# Nanobody substitutions against a Prevotellaceae lysozyme

The target is a lysozyme from Prevotellaceae.

Target sequence: MPKKYRNGITKQEANDLFISDLSVTEEGLRKRVKVPLFQCEFDALVSLLYNAGVDLKAPKLFTHLENKEYQAAAEEFKDIINRGTASEKGLRNRRLKEVDIFNNSNYINN

Starting nanobody, numbered sequentially along the chain: EVQLVESGGGLVQAGGSLRLSCVASGITISNNLLAWYRQPPGNERDWVATIFYAFKMYADSVKGRFTVSRDNAKNTLYLQMNSLEPEDTATYYCWDFRNDIWGQGTLVTVSS

Predicted starting complex, target first:
Amino acid sequence: MPKKYRNGITKQEANDLFISDLSVTEEGLRKRVKVPLFQCEFDALVSLLYNAGVDLKAPKLFTHLENKEYQAAAEEFKDIINRGTASEKGLRNRRLKEVDIFNNSNYINN
Amino acid sequence: EVQLVESGGGLVQAGGSLRLSCVASGITISNNLLAWYRQPPGNERDWVATIFYAFKMYADSVKGRFTVSRDNAKNTLYLQMNSLEPEDTATYYCWDFRNDIWGQGTLVTVSS
Repeated sequence: MPKKYRNGITKQEANDLFISDLSVTEEGLRKRVKVPLFQCEFDALVSLLYNAGVDLKAPKLFTHLENKEYQAAAEEFKDIINRGTASEKGLRNRRLKEVDIFNNSNYINN
Repeated sequence: EVQLVESGGGLVQAGGSLRLSCVASGITISNNLLAWYRQPPGNERDWVATIFYAFKMYADSVKGRFTVSRDNAKNTLYLQMNSLEPEDTATYYCWDFRNDIWGQGTLVTVSS
């Protein structure tokens, strides 16, 4: 591998890493959640795990999913906001959008 | 069941512009990673642009000239191509990450 790519990455390499990270996140979610999910519920969870990490603990959220308590699971998104940090407000907004996808299939344009 | 259909390709002179469309069925484009790739004649398929939610990324060769966007109401992905150069000549494909599905492609030919 050329040294200049080891010291920095091209846009192609960044895109490949992004796709790879998304694949890992989706695979991890499929291993963690064995109950049926609508596509919008799956997508919201993928967004959450990609942002917060594939190893996110969130025991209440995943216990609710295991019990097929989807509305209660959706409410648990709102607690994953790094309370007391500078990122709290931004994460709160992101989680509300993820809940809207999860509950209502309400995706936004870009 | 998932289907991607590209359109908008054609012959254009260098410096010109084209807008490509990729109409999706069987998926909602706003919930998926979508990308544009291109295959120049006799060459491998090269990445052009990626869109995932609000996140957009471009190959260095097209940055500043190409813009990817989506219209959820029309379930359509777009690629706006400006300042076209002969090296942009290729068949352009849209790609759906989740289903690993490609469209059939639309040919863009840029003449000097």

Nothing here is measured in a laboratory: structures and outcomes alike are computed predictions.

## Candidate 1: Y53H

When Y53H is introduced, the predicted complex is about as tight as before. Y53, in the binder's CDR2, lies against target I101 and makes a backbone hydrogen bond to N110. Histidine only grazes target S47 and N110, and the binder's framework residue N72 loses its contacts with target N109. These losses cost surprisingly little, so those particular contacts may be dispensable. The starting design remains the running best.

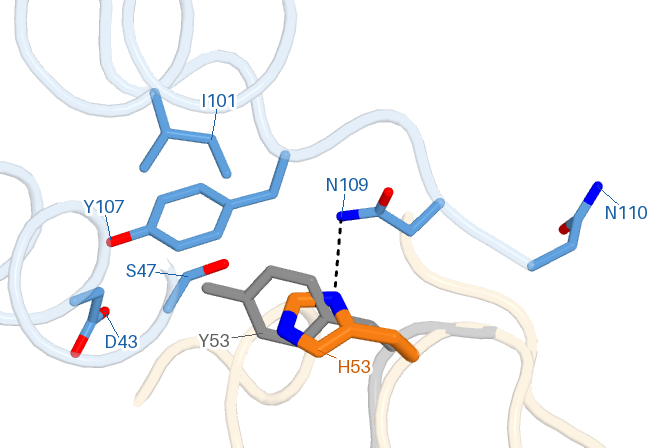
Y53H near target I101, Y107 and N110, with the old side chain gray, the new one orange and target residues blue. Throughout, dashed lines are the polar contacts of just the one model drawn; only those that persist from model to model count as bonds in the text.

## Candidate 2: A54S

A54S in CDR2 is called better for predicted binding. Serine adds a hydroxyl group, which could suit a position at the polar edge of the interface. However, both alanine and serine merely brush target N110, so the contacts do not explain the gain. A54S is carried forward into the running best.

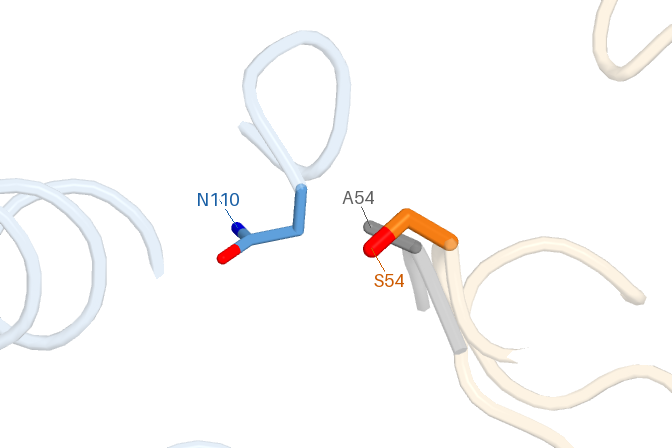
A54S beside target N110.

## Candidate 3: T50S and Y53R

In terms of predicted binding, T50S with Y53R is a large step backward from the running best. Both positions are in CDR2, where T50 hydrogen-bonds to target N15 and Y53 now rests on target Y107 and N110. The variant has no reliable modelled placement. Serine keeps the hydroxyl but loses a methyl group, while arginine replaces a ring with a flexible, charged chain. Either could be responsible, and neither is kept.

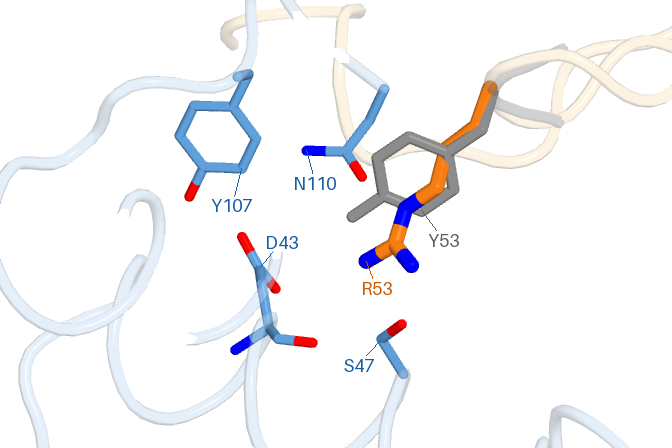
Y53R overlaid on the earlier design's pose, near target D43, Y107 and N110.

## Candidate 4: F97M

F97M gives a much worse predicted binder. F97, in CDR3, covers target I19, L22 and S23, a largely nonpolar patch on a helix. With methionine, the nanobody cannot be positioned with confidence. Methionine is also hydrophobic, but in this version of the binder its flexible chain may hold the loop less firmly than the ring does. F97 stays.

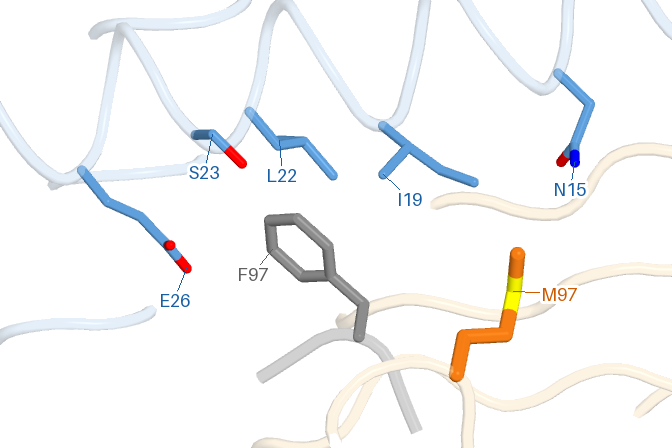
F97M with target I19, L22, S23 and E26.

## Candidate 5: F97L

When F97L is introduced, the predicted complex is far weaker. Leucine offers target I19, L22 and S23 a shorter, branched side chain, and again no dependable binding arrangement emerges. Together with the previous candidate, this suggests that hydrophobicity alone is not enough at position 97 in the current binder. The running best is unchanged.

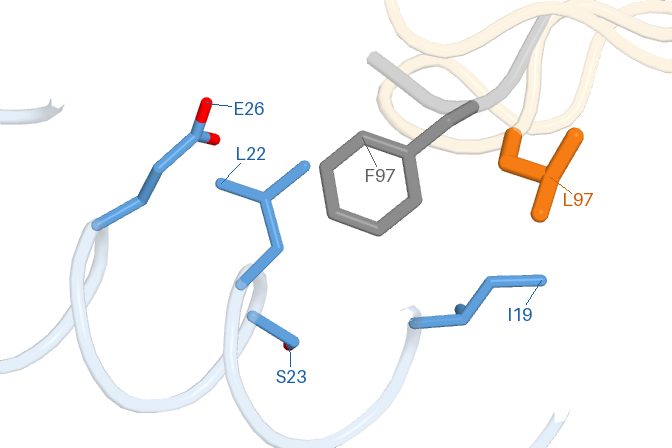
F97L overlaid on the earlier design's pose, facing target I19, L22 and S23.

## Candidate 6: T50H and F55V

The computed call on T50H with F55V is much worse. In CDR2, T50 supplies the hydrogen bond to target N15, and F55 leans on target F18. How the variant would dock is unclear. Histidine may be too bulky for the threonine's place, and valine may be too short to reach F18, but the pair cannot separate these explanations. Both are dropped.

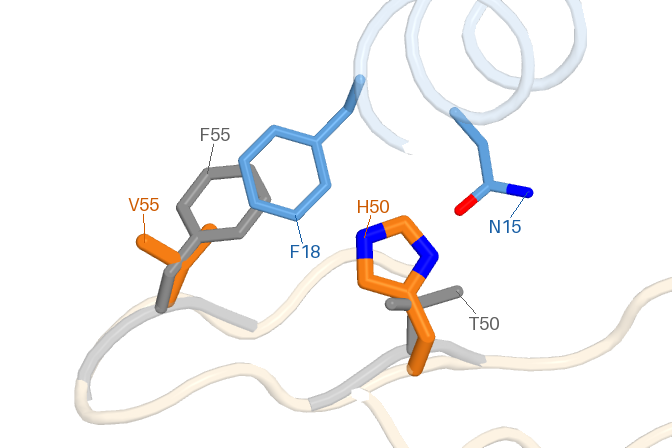
T50H and F55V overlaid on the earlier design's pose, with target N15 and F18.

## Candidate 7: L33F

For predicted binding, L33F falls far behind the running best. L33, in CDR1, nestles against target F18, I19 and L22, the hydrophobic center of the site. Phenylalanine leaves the model without a trustworthy complex. The chemistry is still nonpolar, so the likely problem is shape: a rigid ring may not fit where leucine does. L33 is retained.

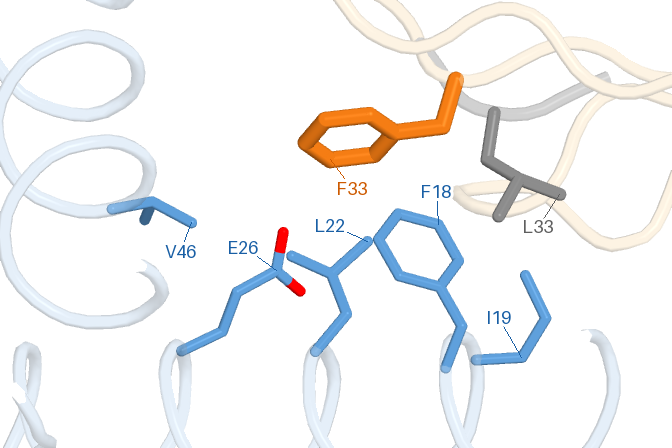
L33F against target F18, I19 and L22.

## Candidate 8: Y53F and R98Q

Y53F with R98Q makes a far poorer predicted binder. Y53 sits against target Y107 and N110, while R98 in CDR3 forms salt bridges with target E26 and D43. The variant has no convincing placement. Phenylalanine removes only a hydroxyl, whereas glutamine removes the charge that both salt bridges need. R98Q is thus the likelier cause, though it is not tested alone. Neither substitution is kept.

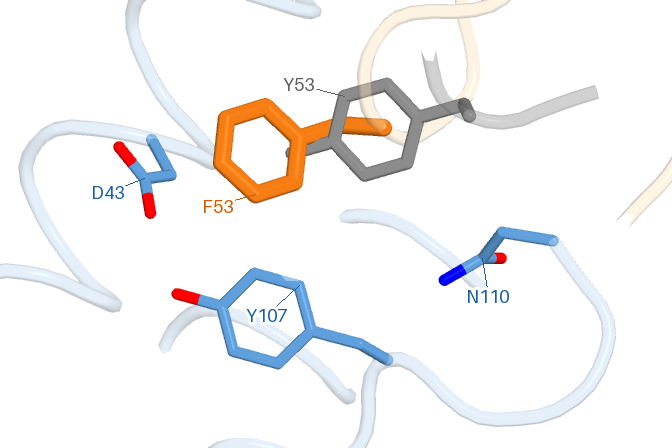
Y53F near target D43, Y107 and N110.

## Candidate 9: M57F

With M57F, the modelled complex is much weaker. M57, in CDR2, lies along target A14 and N15, and with phenylalanine the binder's position becomes uncertain. A slender methionine can bend to follow a helix surface, which a broad ring may be unable to do here. The running best keeps M57.

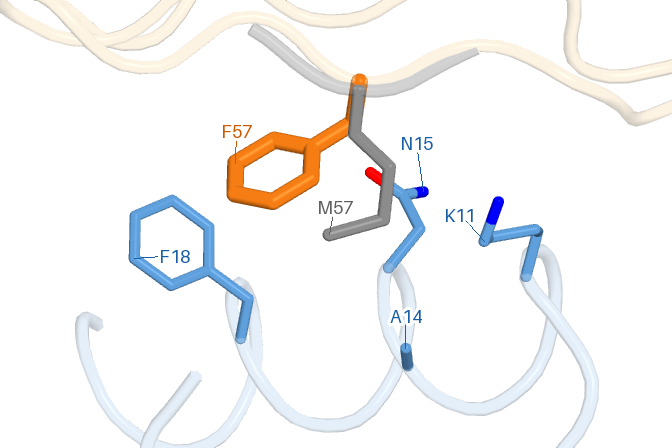
M57F overlaid on the earlier design's pose, near target A14, N15 and F18.

## Candidate 10: R98F

R98F is called far worse for predicted binding. An uncharged ring cannot reproduce the arginine's salt bridges to target E26 and D43, and no reliable complex is found. Because this substitution comes alone, it is more direct evidence that R98 matters, probably by pairing with the two acids. Arginine stays.

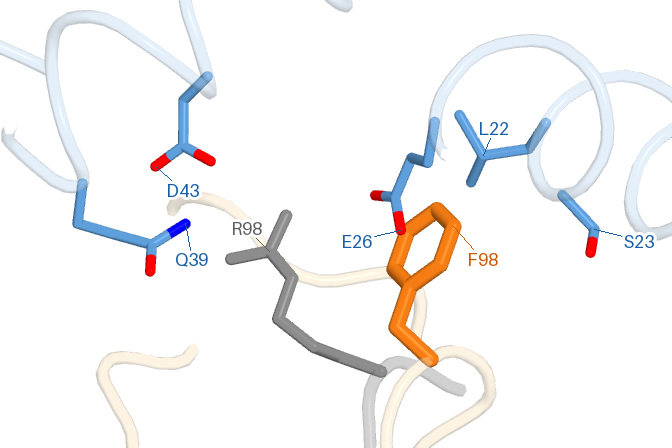
R98F overlaid on the earlier design's pose, with target E26, Q39 and D43.

## Candidate 11: N31G

In terms of predicted binding, N31G is a large improvement over the running best. N31, in CDR1, hydrogen-bonds to target D43 and presses against D43 and Y107. Glycine hardly reaches either. Meanwhile, binder F97 gains contact with target E26, and binder R98 settles against target F42, although it also approaches the like-charged target R30.

Removing the side chain, or freeing the backbone, may let CDR3 seat more closely. A hydrogen bond is not necessarily worth keeping if its residue hinders the neighbors. N31G joins A54S in the running best.

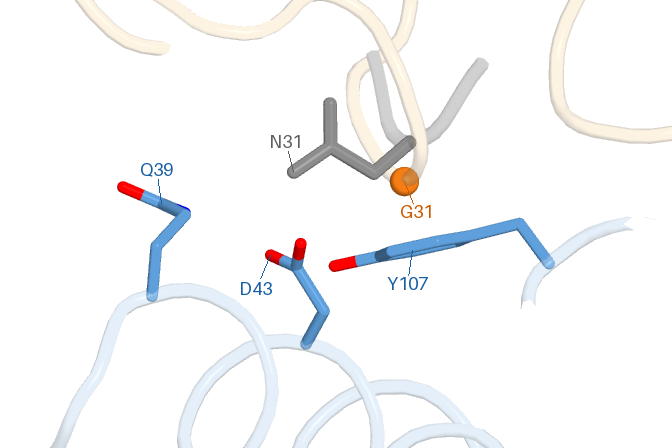
N31G near target Q39, D43 and Y107.

## Candidate 12: M57Q

M57Q yields a much worse predicted binder. Glutamine is close to methionine in length, but it offers a polar amide where methionine packs against target A14 and N15. The docking is no longer credible. Read alongside M57F, this suggests that the position needs a side chain that is both slender and nonpolar. M57Q is discarded.

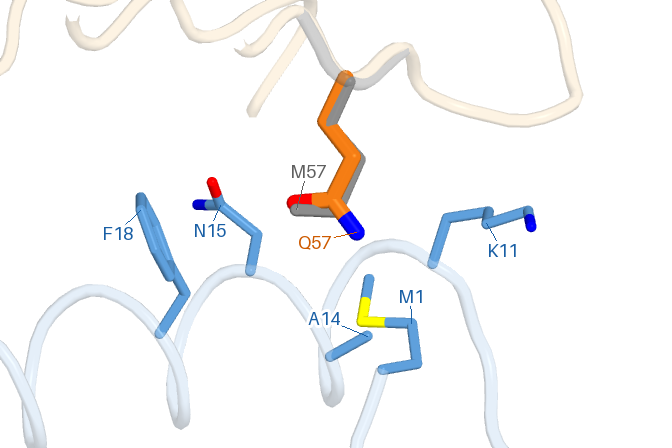
M57Q overlaid on the earlier design's pose, near target A14, N15 and F18.

## Candidate 13: S30D and R98Y

When S30D and R98Y are introduced, the predicted complex is far weaker. S30, in CDR1, touches target Y107, and R98 bridges target E26 and D43 while resting on F42. The variant cannot be placed with any certainty. Tyrosine ends the repulsion with target R30 but forfeits both salt bridges, and aspartate adds negative charge to the binder. The result agrees with the other replacements of R98, although S30D may contribute. Neither is carried forward.

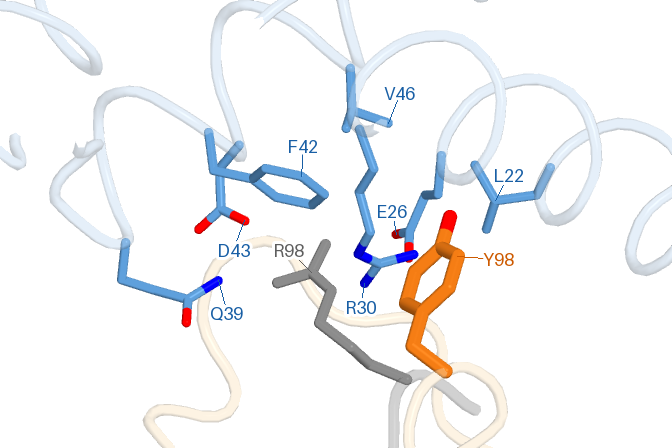
R98Y overlaid on the earlier design's pose, among target E26, R30, F42 and D43.

## Candidate 14: L33M

The computed call on L33M is much worse. Methionine remains nonpolar and roughly leucine's size, yet the contacts with target F18, I19 and L22 give way to an ill-defined complex. Since both a ring and an unbranched chain fare badly, this pocket appears to select for leucine's compact, branched shape. L33 stays.

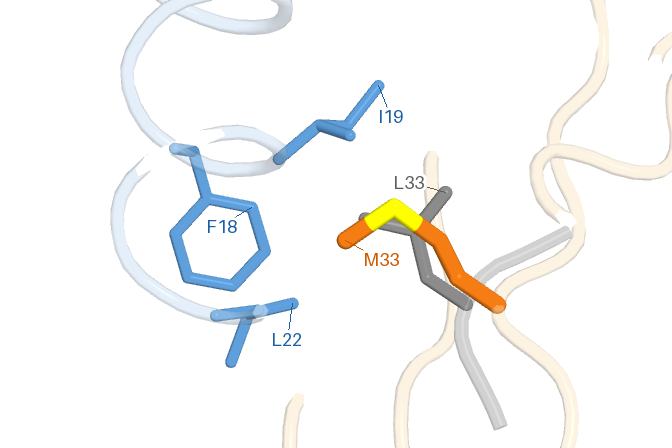
L33M against target F18, I19 and L22.

## Candidate 15: F97M and N99Y

For predicted binding, F97M with N99Y improves on the running best. In CDR3, M97 keeps the phenylalanine's contacts with target I19, L22 and S23, giving up only E26. N99 has no lasting contact with the target, and Y99 just skims target Q39.

Recall that F97M fares very badly in candidate 4. It now has both G31 and Y99 for company, and either might help the loop accommodate methionine. The contacts do not explain the gain, and neither substitution can take the credit alone. The lesson is that a substitution's effect can depend on its background. Both enter the running best.

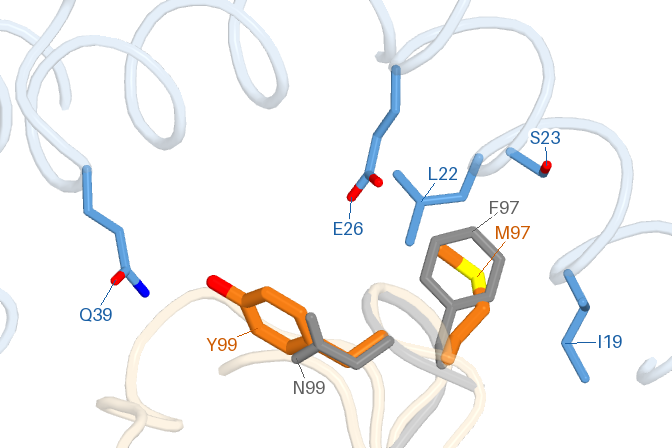
F97M and N99Y with target I19, L22, S23 and Q39.

## Candidate 16: Y53T

Y53T produces a far worse predicted binder. Y53 spans target I101, Y107 and N110, whereas threonine makes only a backbone hydrogen bond to N110. Binder K56 gains contacts with target N110, and binder N72 gains a hydrogen bond to target N109, but framework W47 loses its hydrogen bond to target N15.

These distant changes suggest that the binder shifts. As histidine is tolerated in candidate 1, a flat ring at position 53 may help hold the orientation. Y53 is retained.

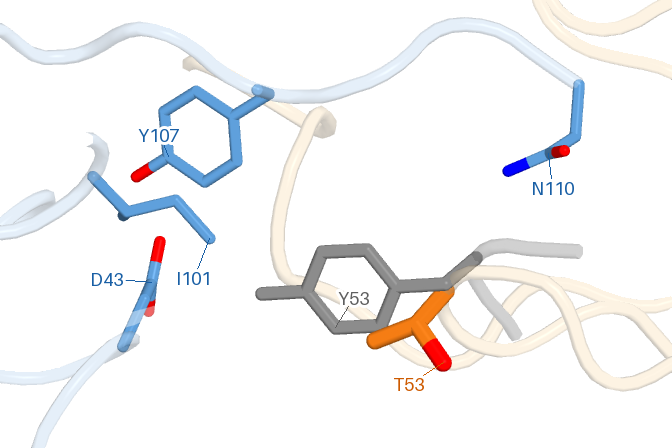
Y53T near target I101, Y107 and N110.

## What this target wants from a binder

The overall best is candidate 15, which carries N31G, A54S, F97M and N99Y. Its interface is modelled with confidence, and its predicted binding is far better than that of the starting design.

Final sequence: EVQLVESGGGLVQAGGSLRLSCVASGITISGNLLAWYRQPPGNERDWVATIFYSFKMYADSVKGRFTVSRDNAKNTLYLQMNSLEPEDTATYYCWDMRYDIWGQGTLVTVSS

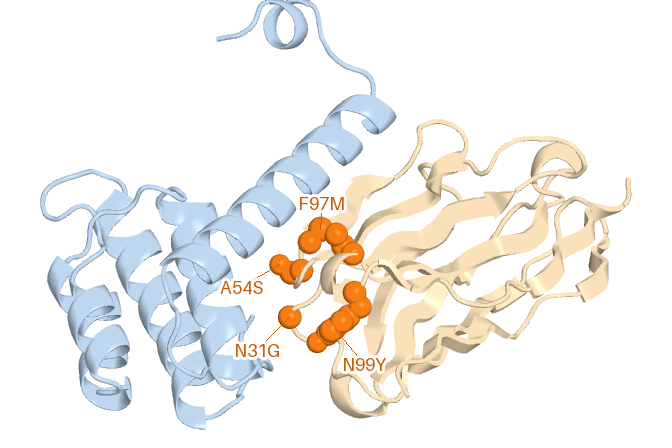
The final complex, with the target pale blue, the binder pale orange and the side chains that differ from the start as orange spheres.

The predictions favor closely fitted nonpolar side chains over target F18, I19 and L22. Binder position 33 prefers leucine, supported by F52, F55 and W95, and position 57 prefers methionine beside target A14 and N15. Position 97 takes phenylalanine, or methionine when G31 and Y99 are present.

Around this core, they favor arginine at binder position 98 to pair with target E26 and D43, and a ring at 53 facing target I101, Y107 and N110. Binder W47 and T50 hydrogen-bond to target N15, and binder D60 pairs with target K11, though none of these is tested alone. Glycine at binder position 31 gives the largest predicted gain, and serine at 54 also helps.

The changes to avoid, on these predictions, are removing the charge at 98, shrinking 53 to threonine, and putting a ring or a polar amide at 57. Even swaps between hydrophobic residues at 33 and 97 can be costly, so each needs checking in the sequence that will carry it.